Client: The target is a DUF86 domain-containing protein, with this sequence: MIDRERILSRIDHLQQYLRDLSTIVPPTFEAYQGVEKRRACERLLQLAIEAMTDICGILVAGSRLGLPAEALDMFEKLREAAVITPETVTTLRRMRGFRNILVHEYTQVDDQIVYHIASERLGDFEVFIREVLEHLADP

The starting binder is: QRYDSRRRPTPTMIRFRAVEARFEELLAAGDDAATLAFARRVAGSRSRGIRMYLEWLLVPYADSNPDIREIVRALQ

The two are predicted to dock like this:
Amino acid sequence: MIDRERILSRIDHLQQYLRDLSTIVPPTFEAYQGVEKRRACERLLQLAIEAMTDICGILVAGSRLGLPAEALDMFEKLREAAVITPETVTTLRRMRGFRNILVHEYTQVDDQIVYHIASERLGDFEVFIREVLEHLADP
Amino acid sequence: QRYDSRRRPTPTMIRFRAVEARFEELLAAGDDAATLAFARRVAGSRSRGIRMYLEWLLVPYADSNPDIREIVRALQ
């Protein structure tokens, strides 16, 4: 059985992270380069990506799609079950890759890619949220 | 992806869009050789930002495509 309350709670957290990002991301890369903006955006993006991954895990467990061997198996299982679209699988894999870059290569991350994602790619999270909510409404 | 008119992208960010658009065009055409040739050219960029963006674009395909996986490993 799908734990709808946990998923909705995670969606609420994800939506708050996105609102916070939209509020703090400045209109120019020059204004972004201060340490406060950079660290806040990096952390909020990490939290948003982790919330998406958590939601996927709850869906897989509740839909009895089996235990994931890796997160990639989990995303493909959700696509095969028509919970998310192929485009959203691509988004999830890219965002997980980005989160791994932030965590593993922290001191060498190019700030322009972080600013690009924070300023131009937040819509990818909204598409994910919409697809999950649509699935919960019409399983 | 949508361009926010209130934002002014850097020249590197404009290149991010161009790289992504060409990659998607080549994927849609189904020309695997041209797609790999393009990815290898971009992987040779002197810009760290461009190389990291290419890695980000390629990650979804690395498990199913050994040639793409090789490029991703070289970028890391």

Consultant: All structures and binding effects here are computed predictions, presumably reasonable guesses rather than measurements.

Client: Does W to F at position 56, in the binder's third helix, make a better binder than the start?

Consultant: Yes, it's predicted to be the better binder. W56 lies against target R94, F98, I117 and R121 and hydrogen-bonds to the R94 backbone. F56 gives up that bond but keeps the packing and adds target M95, while binder R7 loses its bond to the target's P26 backbone. The smaller, wholly nonpolar ring may fit this largely hydrophobic patch better. This design becomes the template, the best so far, on which new replacements are made.

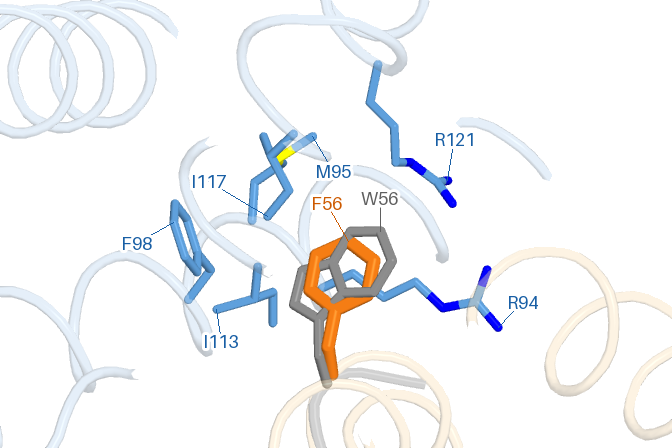
W to F at position 56, with the old side chain gray, the new one orange, and target residues including R94, M95 and F98 blue. Throughout, dashed lines are the polar contacts of just the one model drawn; the text counts only contacts that most of the models share.

Client: Does E to W at position 24, in the first helix, enhance binding?

Consultant: No, it sharply reduces predicted binding. E24 sits at the edge of the interface near target R94, and with W24 no reliable bound arrangement emerges. Losing a favorable charge or adding bulk could matter, but so light a contact hardly explains the drop.

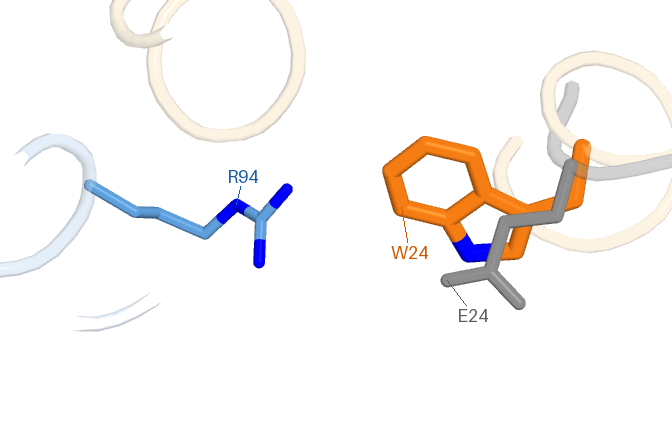
E to W at position 24, beside target R94.

Client: What is your verdict on M to Q at position 52, in the third helix: a help, a hindrance, or neither?

Consultant: A help, by the prediction. M52 rests on target V109 and D110, whereas Q52 hydrogen-bonds to the backbone of target Q108 and D110. An amide can satisfy a loop's exposed backbone groups, which probably outweighs binder R7 losing its bond to the target's V25 backbone. Q52 joins the template.

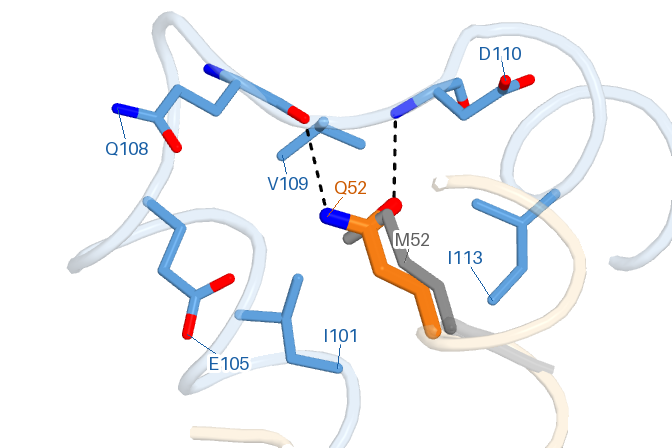
M to Q at position 52, with target Q108, V109 and D110.

Client: Is the design with Y to W at position 53, next along that helix, better than the template?

Consultant: No, they're predicted to be on par. Either ring lies against target I113 and H116. W53 lacks tyrosine's hydrogen bonds to target H116 and R121, and binder F56 parts from R121, but binder Q52 gains contact with I113, perhaps compensating. The template keeps Y53.

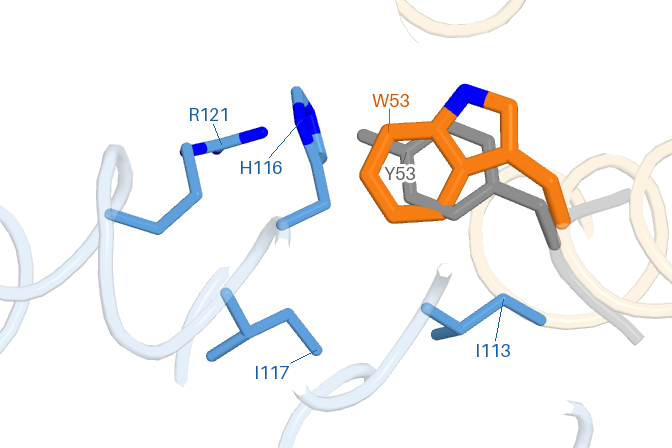
Y to W at position 53, with target I113, H116 and R121.

Client: Does L to D at position 57, also in the third helix, strengthen binding?

Consultant: No, modelled binding is far weaker. The L57 backbone hydrogen-bonds to target R94, while the D57 design cannot be placed with confidence. Aspartate has the same backbone atoms, so I suspect its charge or its poor helix-forming tendency unsettles this region.

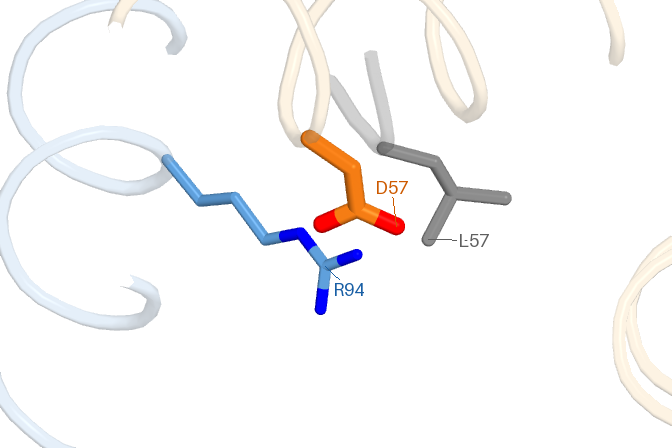
L to D at position 57, laid onto the template's pose near target R94.

Client: Does F to P at position 23, in the first helix, help, hinder, or neither?

Consultant: It's expected to hinder severely. F23 only grazes target R94, yet P23 leaves no dependable complex. Proline lacks the backbone hydrogen a helix needs, so damage to the binder's own fold is a likely cause.

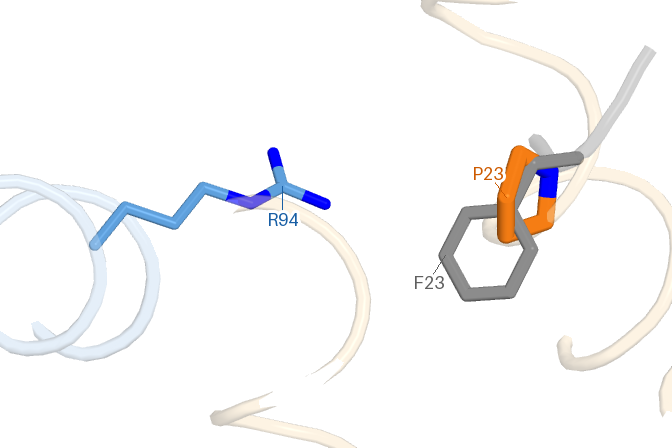
F to P at position 23, overlaid on the template's pose near target R94.

Client: Does F to D at position 56 give a better binder than the template?

Consultant: No, a far poorer one is predicted. F56 nestles among target R94, M95, F98, I117 and R121, and with D56 the binder finds no convincing placement. Despite the nearby arginines, burying a charge among hydrophobic side chains is probably too costly.

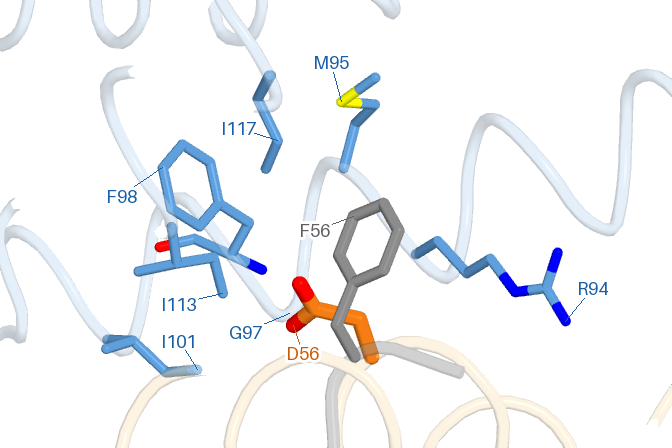
F to D at position 56, laid onto the template's pose by target M95, F98 and I117.

Client: Do L to Y at position 57 and V to L at position 59, both in the third helix, together enhance binding?

Consultant: No, they greatly reduce computed binding. Y57 leans on target R94 but loses the backbone hydrogen bond, and position 59 trades a faint touch on target R93 for one on G97. Binder G49 loses its bond to target D110, and binder Y53 its bonds to target H116 and R121, although binder Q52 reaches target I113. The helix may sit differently, but neither replacement can be blamed alone.

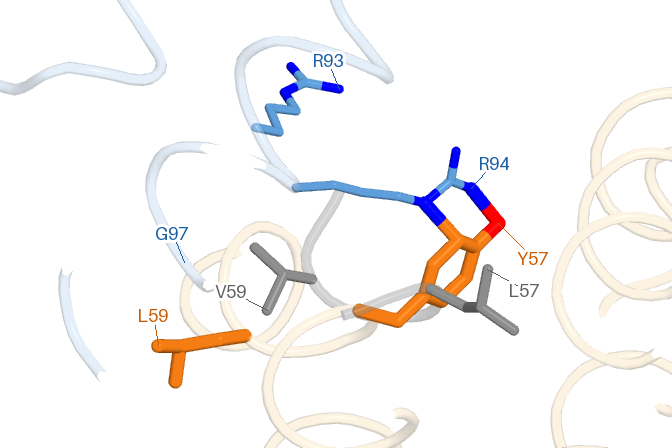
L to Y at position 57 and V to L at position 59, with target R93, R94 and G97.

Client: What's the verdict on R to T at position 7, in the binder's opening loop?

Consultant: Neither help nor hindrance, as modelled. R7 contacts target P27 and T28 and hydrogen-bonds to the P27 backbone. T7 contacts target P27 and S119, while binder R8 forms a backbone-to-backbone bond with P27. It looks like an even exchange, and the template is unchanged.

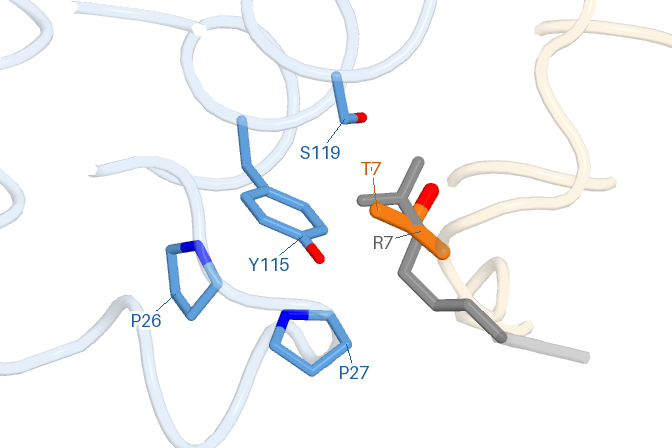
R to T at position 7 near target P27 and S119, with the old binder laid onto the new pose.

Client: Is the design with L to W at position 57 a better binder?

Consultant: No, it's predicted to be much poorer. W57 keeps the backbone bond to target R94 and adds packing there, and binder R7, R8 and Q52 gain contacts too. However, binder E24 loses a salt bridge to R94, binder R48 its packing against target Q108, and binder Y53 its bond to target H116. The bulky ring may displace contacts worth more than those it brings.

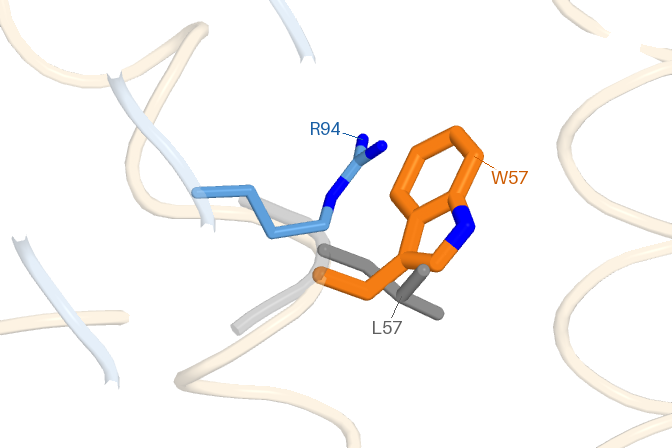
L to W at position 57, beside target R94.

Client: Does Y to Q at position 61, farther along the third helix, improve binding?

Consultant: No, it reduces predicted binding. Y61 brushes target T90 and R94, while Q61 makes no lasting contact, though binder V59 settles against target R93. These small changes explain little; the ring may help support the binder itself.

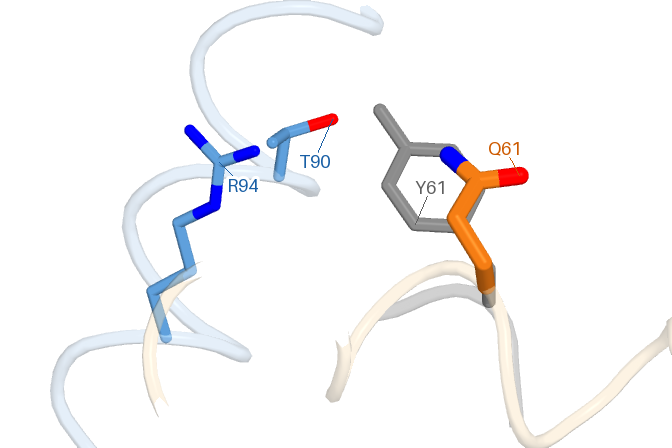
Y to Q at position 61, with target T90 and R94.

Client: Is F to M at position 56 a help, a hindrance, or neither?

Consultant: Neither, really, in the prediction. M56 keeps target R94 and F98, exchanging M95, I117 and R121 for G97 and I101. Binder E20 gains a salt bridge to R94, while binder R48 loses packing and Y53 and L57 lose hydrogen bonds to target R121 and R94, respectively. A flexible hydrophobic chain seems an adequate substitute for the ring, but it doesn't enter the template.

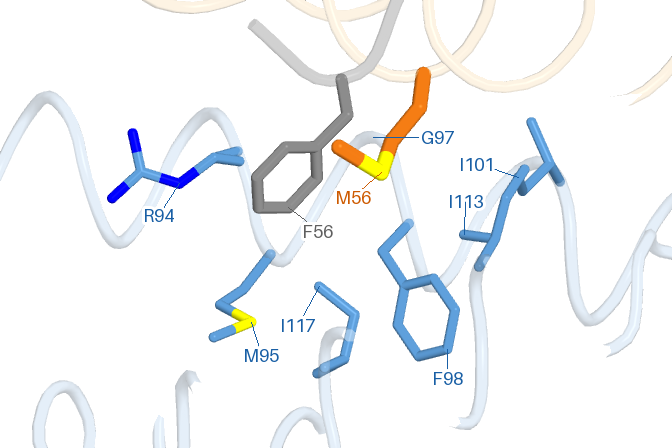
F to M at position 56, with target G97, F98 and I101.

Client: Does F to K at position 56 make a better binder?

Consultant: No, a much poorer one is expected. The packing F56 has around target F98 gives way to no trustworthy complex at all. Lysine brings a positive charge near target R94 and R121, but since aspartate also fares badly, the patch seems to reject charge of either sign.

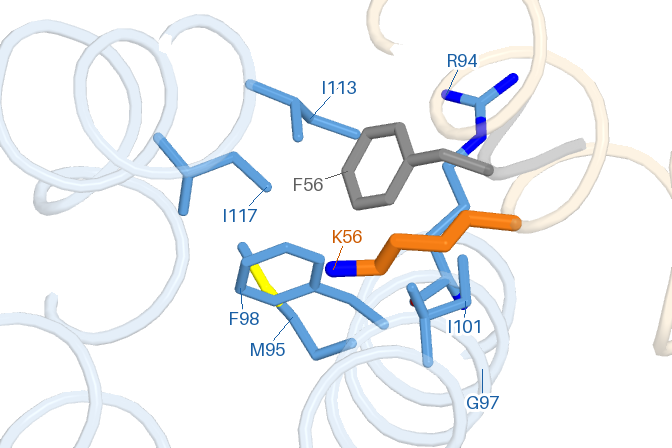
F to K at position 56, overlaid on the template's pose by target R94, F98 and I117.

Client: Does G to K at position 49, early in the third helix, enhance binding?

Consultant: No, computed binding falls steeply. The G49 backbone hydrogen-bonds to target D110, whereas K49 lies against D110 and forms a salt bridge. Meanwhile binder R48 loses its hold on target Q108, and binder F56 loses target M95. Glycine may permit a close approach that a long side chain prevents, even with a complementary charge.

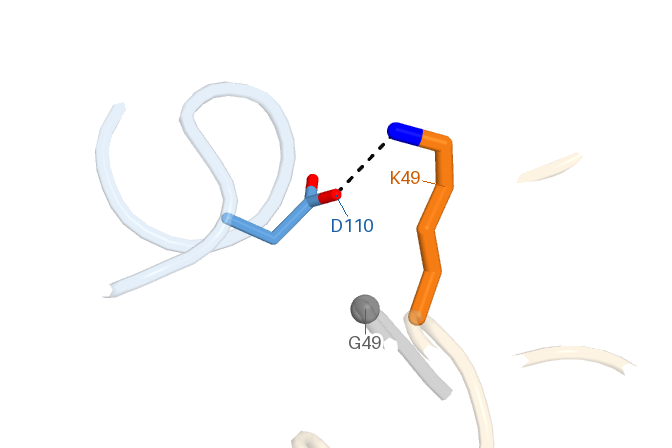
G to K at position 49, beside target D110.

Client: How do you judge R to F at position 7?

Consultant: A help, as modelled. R7's hydrogen bond to target P27 and contact with T28 go, and F7 spreads over target V25, P26, P27 and S119. Aromatic rings stack well on prolines, which may explain the gain. Binder Y3, R8 and Q52 also pick up target E120, P27 and I113, respectively, while binder E55 and F56 let go of target I101 and M95. F7 enters the template.

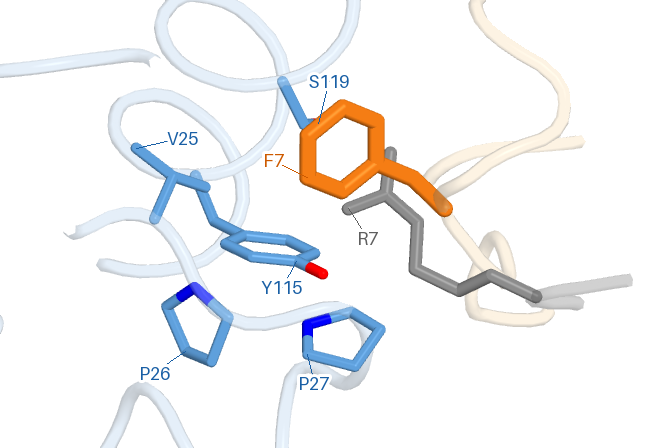
R to F at position 7 near target V25, P26 and P27, with the old binder laid onto the new pose.

Client: Is the design with F to Y at position 7 and F to L at position 56 better than the template?

Consultant: Yes, it's predicted to bind better. Y7 covers the same target residues as F7. L56 keeps target F98 but leaves R94, I117 and R121 for G97 and I101, and its compact hydrophobic shape may suit that helix surface. The credit cannot be divided between the replacements, and both join the template.

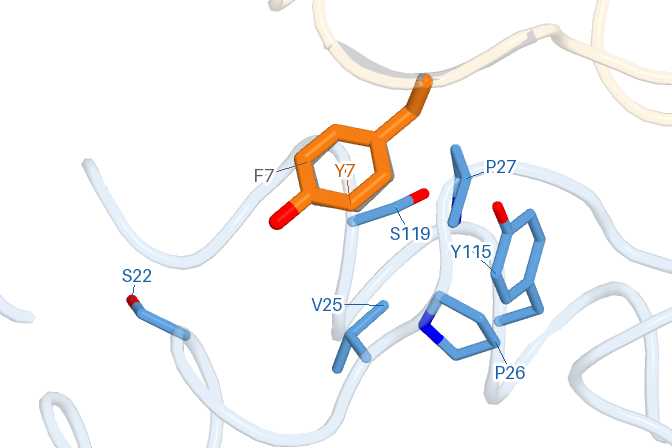
F to Y at position 7, with target V25, P26, P27 and S119.

Client: Do R to Q at position 2, in the opening loop, and L to I at position 57 enhance binding?

Consultant: No, predicted binding is essentially unaltered. R2 has no persistent contact, whereas Q2 touches and hydrogen-bonds to target R121. I57 preserves leucine's backbone bond and packing with target R94, plausibly because it is similarly sized and nonpolar, and binder E20 gains a salt bridge to R94. The extra contacts bring no clear benefit, so neither replacement is kept.

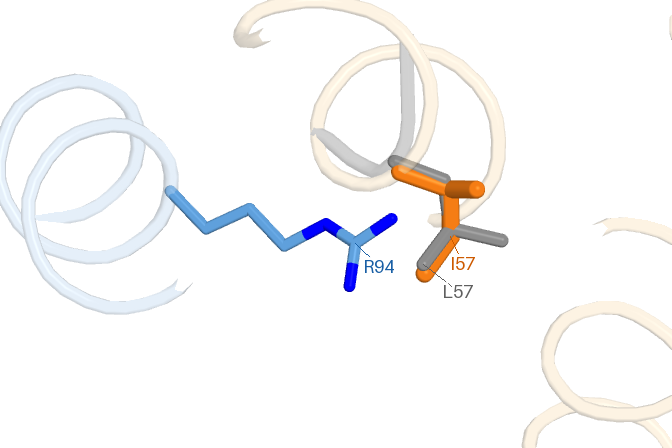
L to I at position 57, beside target R94.

Client: And R to E at position 6, in the same loop: help, hindrance, or neither?

Consultant: Neither, by the prediction. R6 skims target S22 and P27, while E6 rests against P27. Binder Y7 shifts from target V25 and P26 to hydrogen-bond with S119 and E120, and binder Y3 loses E120. The loop appears to swap one comparable arrangement for another, so R6 stays.

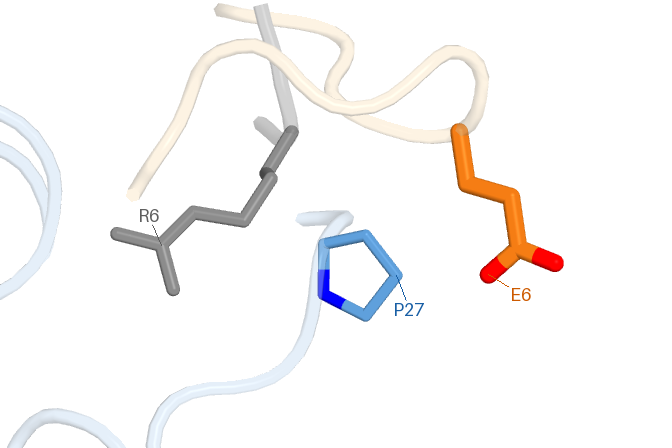
R to E at position 6 near target P27, with the old binder laid onto the new pose.

Client: Does P to K at position 60, in the third helix, give a better binder?

Consultant: No, it's predicted to be far poorer. P60 fits against target T90, R93 and R94, and the K60 design has no well-defined bound position. A long, positive side chain probably suffers both crowding and repulsion beside those arginines.

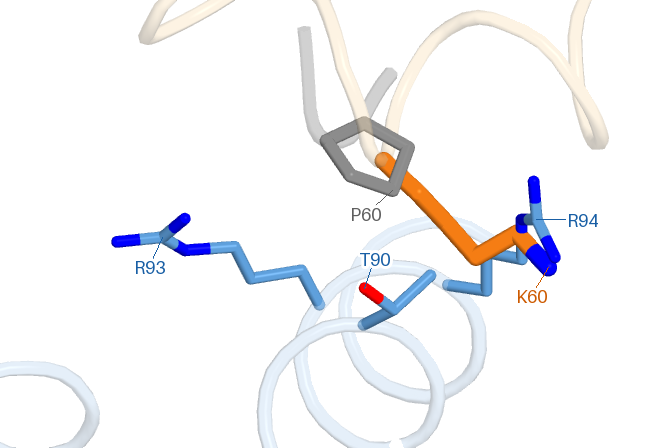
P to K at position 60, laid onto the template's pose by target T90, R93 and R94.

Client: Which design is best overall?

Consultant: The one carrying R to Y at position 7, M to Q at position 52 and W to L at position 56. It is predicted to bind far better than the start, with a confidently modelled interface. Its sequence is: QRYDSRYRPTPTMIRFRAVEARFEELLAAGDDAATLAFARRVAGSRSRGIRQYLELLLVPYADSNPDIREIVRALQ

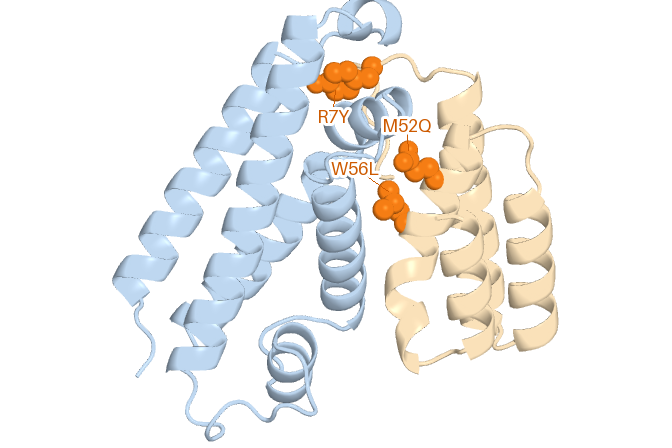
The whole final complex, with the target pale blue, the binder pale orange, and side chains that differ from the start as orange spheres.

Client: What does this target want from a binder?

Consultant: The predictions favor an interface centered on the binder's third helix. Position 56 wants a hydrophobic side chain, such as leucine, phenylalanine or methionine, against target F98, and position 52 a glutamine that bonds to the backbone of target Q108 and D110. They also favor an aromatic ring at 53 against target I113 and H116, glycine at 49, a leucine-sized nonpolar residue at 57, and proline at 60 beside target R93 and R94.

In the opening loop, they favor an aromatic residue at 7 over target V25, P26 and P27. In the first helix, binder M13 and F16 pack around target H116, while binder R17, E20 and E24 pair with target E120, R121 and R94, though of these only position 24 is varied here.

They argue against charge at 56, aspartate or a large ring at 57, lysine at 49 or 60, proline at 23, tryptophan at 24 and glutamine at 61. Even a residue that hardly meets the target can matter, and an added contact is no guarantee of better predicted binding.